Client: What are we starting from, and how does it sit?

Consultant: The target is a PIN domain-containing protein from Amycolatopsis, and the binder is a 78-residue minibinder with no reliable predicted pose on it. Every structure and binding effect here is computed, not measured.

Client: Here are the sequences.

Target: MILVADASFATKVLLEEEGTDIALSWWNEESAIWCAPSIVEVEVEAVLAVRQRRDPKVFGRHRHKLASTTWANMLDGFVLHTIDREVAHLASRLIRDHGPLRGADACYLAVAAQLLEEGPGTEVVLGSFDQQQRRAASAAGIPLTALSPPRSTEGPS

Starting binder: MSLEELLERREEQIEEFFEDAEEFLEGIMKEVAEARKSGEDEEDDEDLLEEALAEASSMAKAFSRGQIRRIIRAARRR

In silico complex, binder last:
């Protein structure tokens, strides 16, 4: 099974917040392959920087440094996809057909759509907590993460 | 990359994570010590420490699984 994870989904694995239990269940699922467009590296780092700037008493430089080290380690486990002309073209079509969507968000959908097309027998799901992105994915026929572990009834970590 | 180089790289990543975690926890302990000097509520100090430990634990889980996933991915390549 392939999970295309957006920055919000990856951040919930990295930081303890609402929805972390769901994101961690996917991270602990050993059969799940985590994919994302390569921009996910920059997007998560940007989230960390904003957290520190917005609330340095809660998310200070030491917490930020630890999170960045953890994120670099997580990222090595991802299969990253280049945002080439083909991905960008597909992302543009998704925005036109199912917008509104931010450009970066559409790239995650484009990668998921591309993977579904390349492997018709391969399960692909989009991991996102963003309602707008989830609506666009559903409209485009891209499967979404459930609130529980993958179809297997047994998935211990 | 040789197996020895791969293992050295993983050892370095593990050492860096623990150093960063230590710096994070030391920072929290310093904040608690300063709060006690100013006479702040002990209940707030316990909540701060508990939250910091939960966060460090959560990141340790993510880090550990990241190392496991790298091993599994490497074993599956042909």
């Amino acid at each position: 099974m392939i999970l295309v994870a957006d920055a919000s989904f990856a951040t919930k694995v990295l930081l303890e917040e609402e929805g972390t239990d769901i994101a961690l269940s996917w991270w602990n699922e050993e059969s799940a392959i985590w994919c994302a467009p390569s921009i996910v590296e920059v997007e998560v780092e940007a989230v960390l920087a904003v957290r520190q700037r917005r609330d340095p008493k809660v998310f200070g430089r030491h917490r930020h440094k630890l999170a960045s080290t953890t994120w670099a380690n997580m990222l090595d486990g991802f299969v990253l996809h280049t945002i080439d002309r083909e991905v960008a073209h597909l992302a543009s079509r998704l925005i036109r057909d199912h917008g509104p969507l931010r450009g970066a968000d559409a790239c995650y959908l484009a990668v998921a759509a591309q993977l579904l097309e390349e492997g018709p027998g391969t399960e692909v799901v989009l991991g996102s907590f963003d309602q707008q992105q989830r609506r666009a994915a559903s409209a485009a026929g891209i499967p979404l993460t459930a609130l529980s572990p993958p179809r297997s009834t047994e998935g211990p970590s | 990359m040789s197996l020895e180089e791969l293992l050295e790289r993983r050892e370095e990543q593990i050492e860096e994570f623990f150093e960063d975690a230590e710096e994070f926890l030391e920072g929290i302990m310093k904040e608690v010590a300063e709060a006690r000097k100013s006479g702040e509520d002990e209940e707030d100090d316990e909540d701060l420490l508990e939250e910091a430990l939960a966060e460090a634990s959560s990141m340790a889980k993510a880090f550990s699984r990241g190392q496991i996933r790298r091993i599994i991915r490497a074993a599956r390549r042909r």

Call the best design so far the template. What do the binder mutations M59L and R70Q do?

Consultant: The predicted effect is positive, and this candidate becomes the template. A defined pose appears, with both residues on the binder's second helix: L59 nestles against target L14, L66, A67 and T70, and Q70 against target D76. Leucine plausibly suits that largely nonpolar patch, though neither mutation is tested alone.

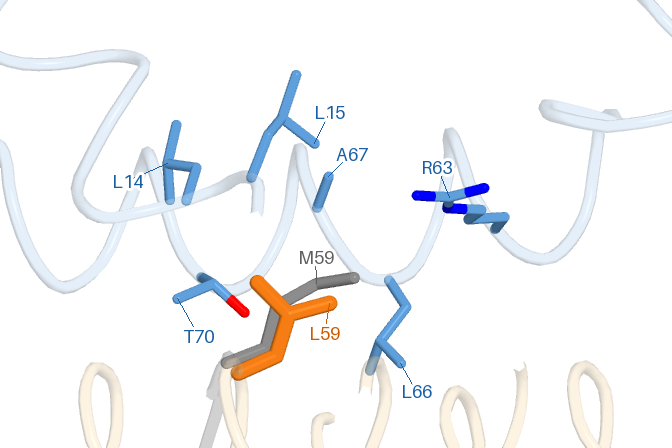
M59L beside target L14, L66, A67 and T70, with the old side chain gray, the new one orange and target residues blue. Only one of the repeated predictions is pictured each time, with dashes for its possible hydrogen bonds; the text counts only contacts that most of the models share.

Client: What about F17M, E55R, L59M and F63I?

Consultant: They are expected to hurt. The pose becomes uncertain. In the template, first-helix F17 touches target L66, F63 rests on target T70 and N73, and E55 forms a salt bridge with target R63. Removing two rings, undoing L59 and bringing like charges together could each contribute.

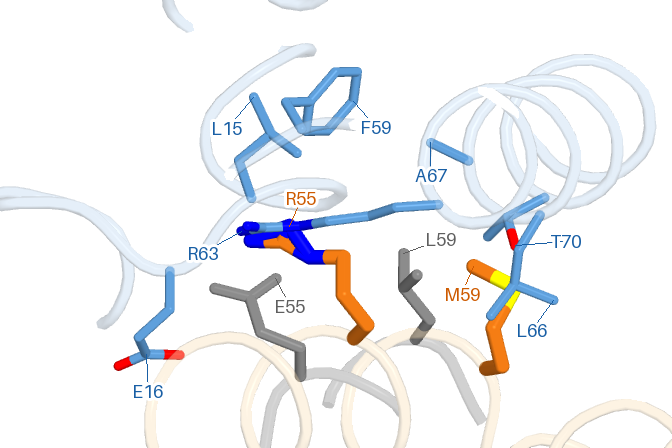
E55R and L59M laid onto the template's pose, near target R63, L66 and T70.

Client: And E16Q, Q67L and R69N?

Consultant: The calculation strongly favors them, so they carry forward. Q16 lies against target T69, as E16 does. L67 gives up a hydrogen bond to target N73, and N69 loses arginine's bonds to the target backbone at W27, E29 and A32; both now only graze the target. These losses leave the gain unexplained.

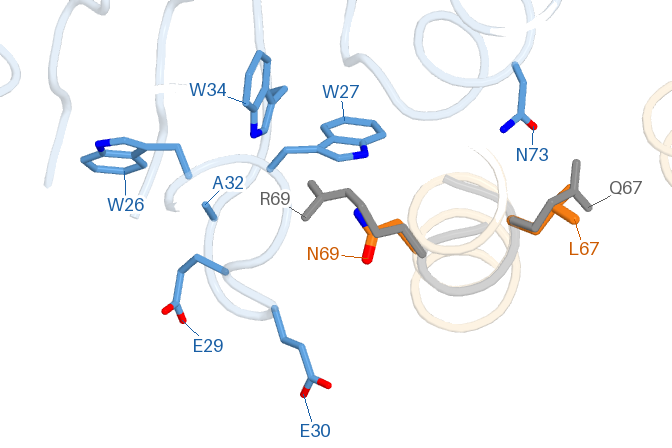
R69N and Q67L near target W27, E29, A32 and N73.

Client: How do R9F, D20N, F24Y and F63L fare?

Consultant: The predicted effect is strongly negative. No dependable pose remains. R9 and D20 normally form salt bridges with target D76 and K65, which neutral replacements cannot make. The rings at binder positions 24 and 63 change too, so the cause is unresolved.

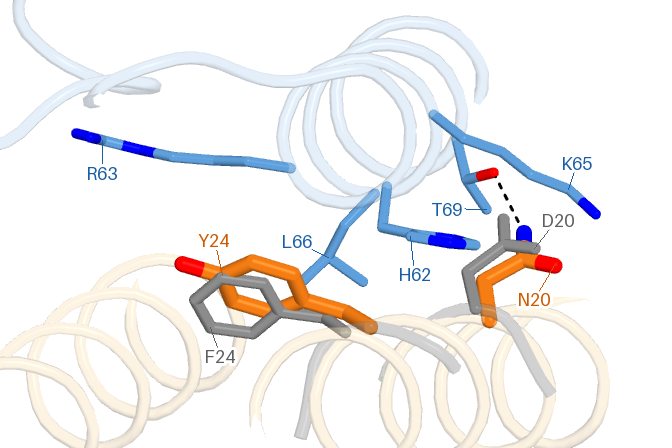
D20N and F24Y near target H62, K65, L66 and T69.

Client: What about F63Q alone?

Consultant: It is expected to hurt badly. The template's F63 covers target T70 and N73, with a backbone hydrogen bond to the latter. Glutamine leaves the pose uncertain, suggesting that the broad, flat ring matters.

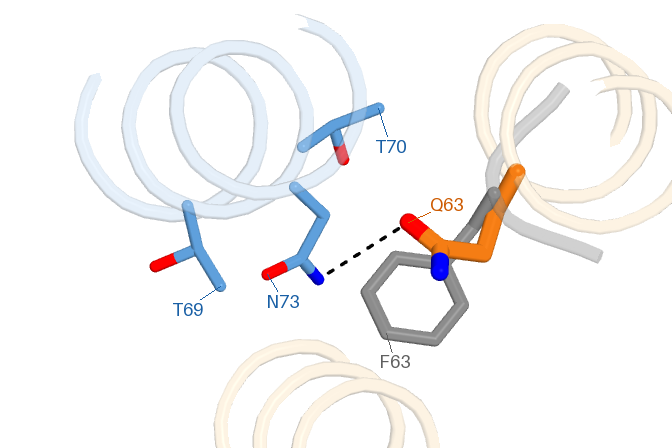
F63Q beside target T69, T70 and N73.

Client: And A62S?

Consultant: The calculation strongly disfavors it. A62, on the second helix, hydrogen-bonds through its backbone to target W27, and with serine the pose is unsettled. Serine has the same backbone, so perhaps its hydroxyl is poorly accommodated or weakens the helix.

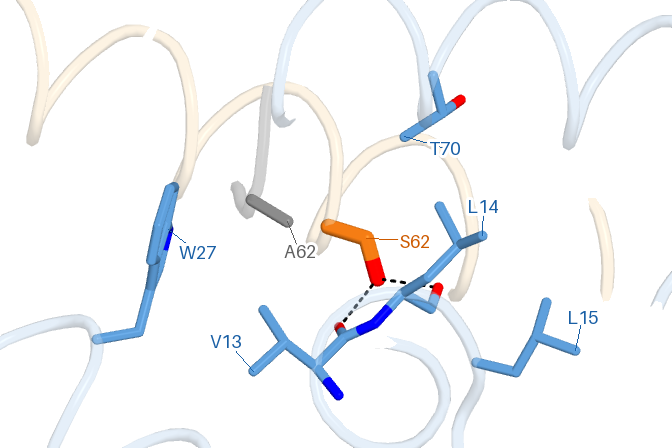
A62S near target V13, L14 and W27.

Client: What does F24D do?

Consultant: Its predicted effect is sharply negative. F24 spreads from the first helix across target H62, R63 and L66, whereas aspartate yields no trustworthy pose. A small charged group probably cannot replace that nonpolar surface, even near an arginine.

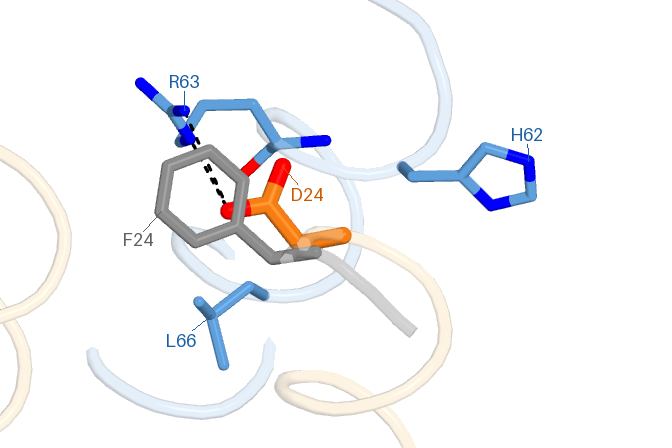
F24D beside target H62, R63 and L66.

Client: How about S57K?

Consultant: The predicted effect is neutral, so the template stays. Neither residue makes lasting contact with the target from this second-helix position, which likely explains the tolerance.

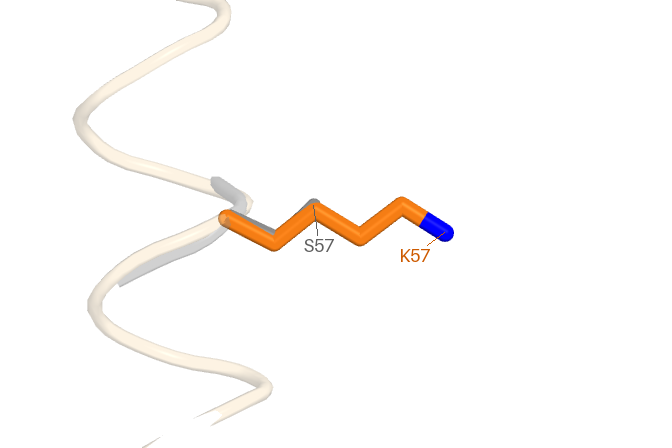
S57K, with no target residue close enough to draw.

Client: And R73K?

Consultant: This is expected to help, and it joins the template. Binder R73 bonds to the backbone of target A32; lysine instead bonds to the backbone of target D76 and F78 and touches G77. Its compact charged tip may fit the carbonyls at this helix end better. Binder R76 also gains contact with target I33.

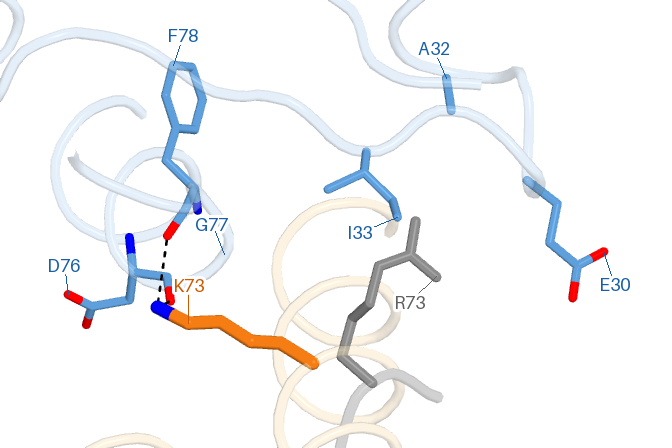
R73K near target A32, D76, G77 and F78.

Client: What happens with R9M, D20E, A21L and R76A?

Consultant: They are heavily disfavored by the calculation. M9 loses the salt bridge to target D76, and E20 the one to target K65, though it still bonds to target T69. A76 no longer reaches target I33, and binder Q13 leaves target N73. L21 touches target L66, as alanine does. The lost charge pairs are plausible causes, but neither is isolated.

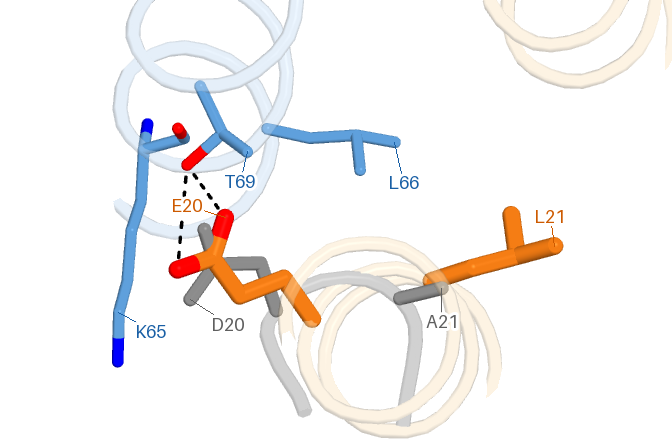
D20E and A21L beside target K65, L66 and T69.

Client: And G27S?

Consultant: The predicted effect is positive, making this the template. Glycine has no stable target contact, while serine meets target H62. The small side chain may both fill a gap and steady the first helix.

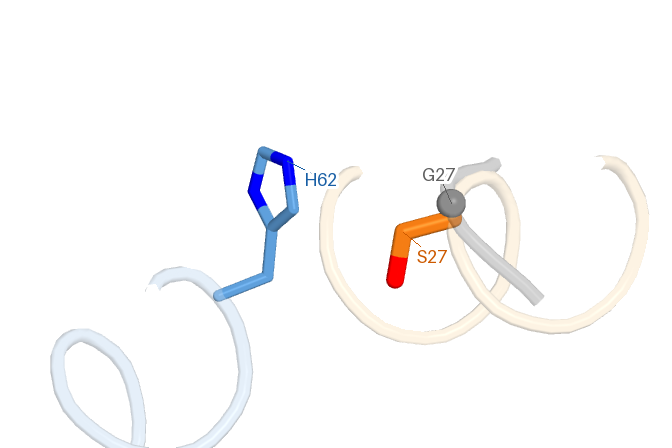
G27S beside target H62.

Client: What about R65W, G66W, Q70R and R76H?

Consultant: Expect them to hurt substantially. The model no longer settles on a pose. The mutations remove R65's salt bridge to target E30 and replace the residues meeting target N73, D76 and I33. G66 just brushes target W27 and N73, so tryptophan might crowd that spot.

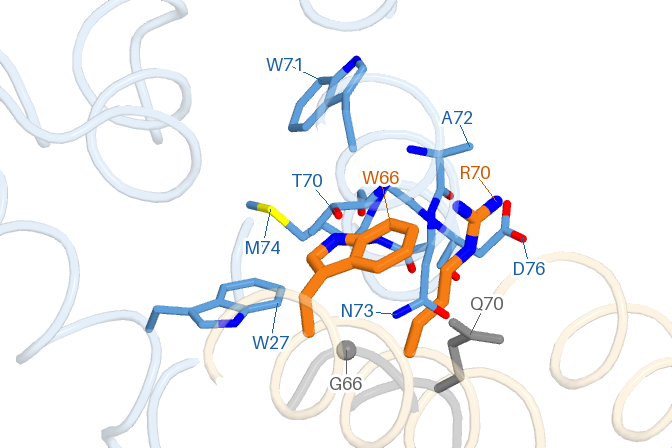
Q70R and G66W laid onto the template's pose, near target W27, N73 and D76.

Client: How do F17R, F24M and K73R compare?

Consultant: The calculation disfavors them by a wide margin. The pose turns unreliable. Both phenylalanines on target L66 disappear, along with the lysine bonding to the target backbone. Earlier templates hold a pose with R73, so I suspect the missing rings more.

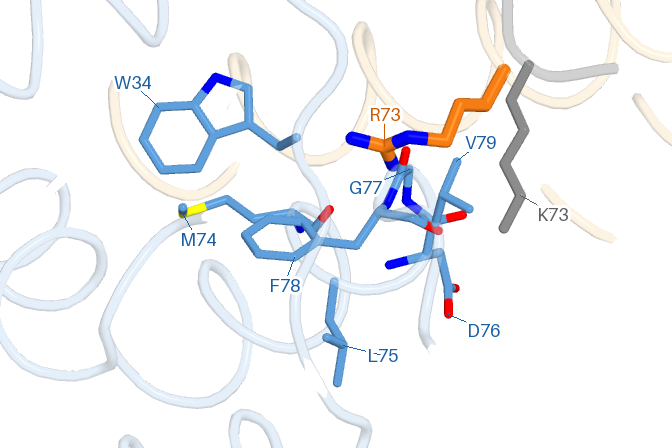
K73R laid onto the template's pose, near target D76, G77 and F78.

Client: And E8D, R10L, E55I and K61E?

Consultant: They are favored by the calculation and enter the template. L10 drops a salt bridge to target D76; I55 drops one to target R63 but still leans on it, perhaps along its nonpolar stem. Binder positions 8 and 61 stay clear of the target. At target N73, binder Q13 gains a hydrogen bond while F63 and Q70 each lose one. The contacts offer no clear reason for the improvement.

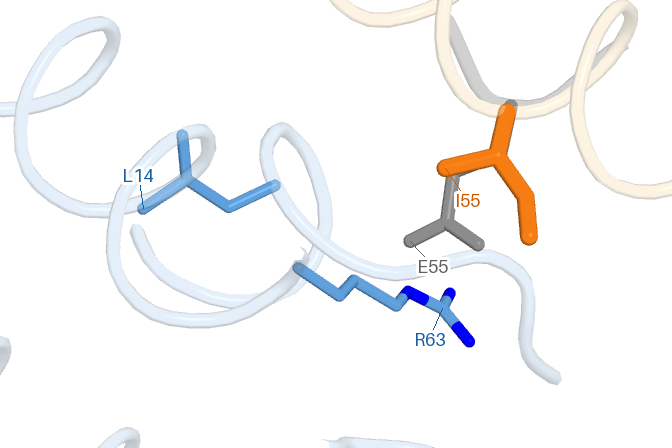
E55I near target L14 and R63.

Client: What do S2T and S58T do?

Consultant: They are expected to make no real difference, and the template stands. Binder position 2 is in a loop, out of contact. T58 keeps serine's hydrogen bond to target E16, presumably because both carry a hydroxyl.

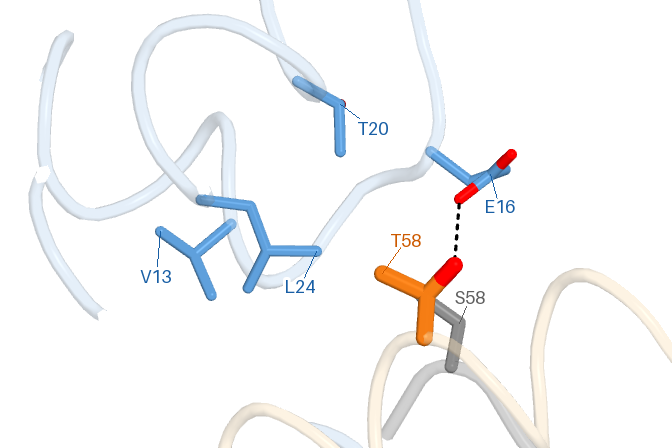
S58T near target V13 and E16.

Client: And D20E, S27Y, F63H and K73G?

Consultant: The predicted effect is negative. E20 loses the salt bridge to target K65 and contact with target L66, while G73 abandons the target backbone. Y27 still meets target H62, and H63 stays on target T70 and N73, adding a hydrogen bond to N73. The losses at binder positions 20 and 73 may outweigh that bond.

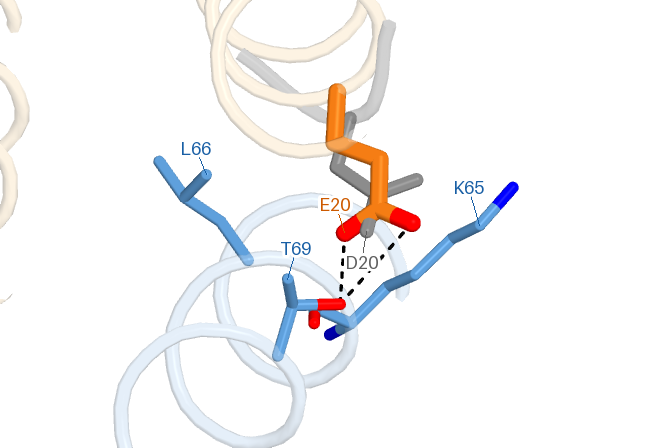
D20E beside target K65, L66 and T69.

Client: Which design comes out best?

Consultant: The template carrying M59L, R70Q, E16Q, Q67L, R69N, R73K, G27S, E8D, R10L, E55I and K61E. The calculation favors it far above the start and models its interface confidently.

Its sequence: MSLEELLDRLEEQIEQFFEDAEEFLESIMKEVAEARKSGEDEEDDEDLLEEALAIASSLAEAFSRGLINQIIKAARRR

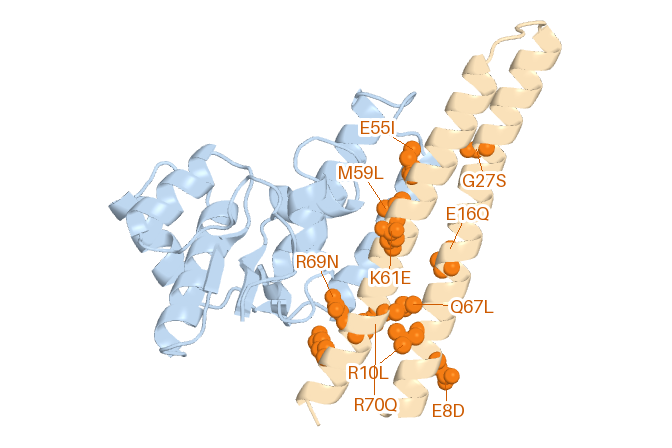
The final complex, with the target pale blue, the binder pale orange and side chains that differ from the start as orange spheres.

Client: So what does this target want from a binder?

Consultant: The predictions favor two helices presenting a nonpolar center. Binder F17, A21, F24 and L59 gather around target L66, F63 covers target T70 and N73, and A62 sits by target W27. Single mutations best support keeping F24, A62 and F63, and choosing serine over glycine at 27 and lysine over arginine at 73.

Around that center, the favored design pairs binder R9 with target D76, D20 and E23 with target K65, and R65 with target E30. Binder Q13 and Q70 bond to target N73, and a hydroxyl at 58 serves target E16.

Avoid aspartate at binder position 24, serine at 62 and glutamine at 63. With less certainty, avoid altering R9, F17 or D20, or adding bulk at 66. Not every salt bridge needs keeping: those from binder positions 10 and 55 vanish in a candidate predicted to bind better.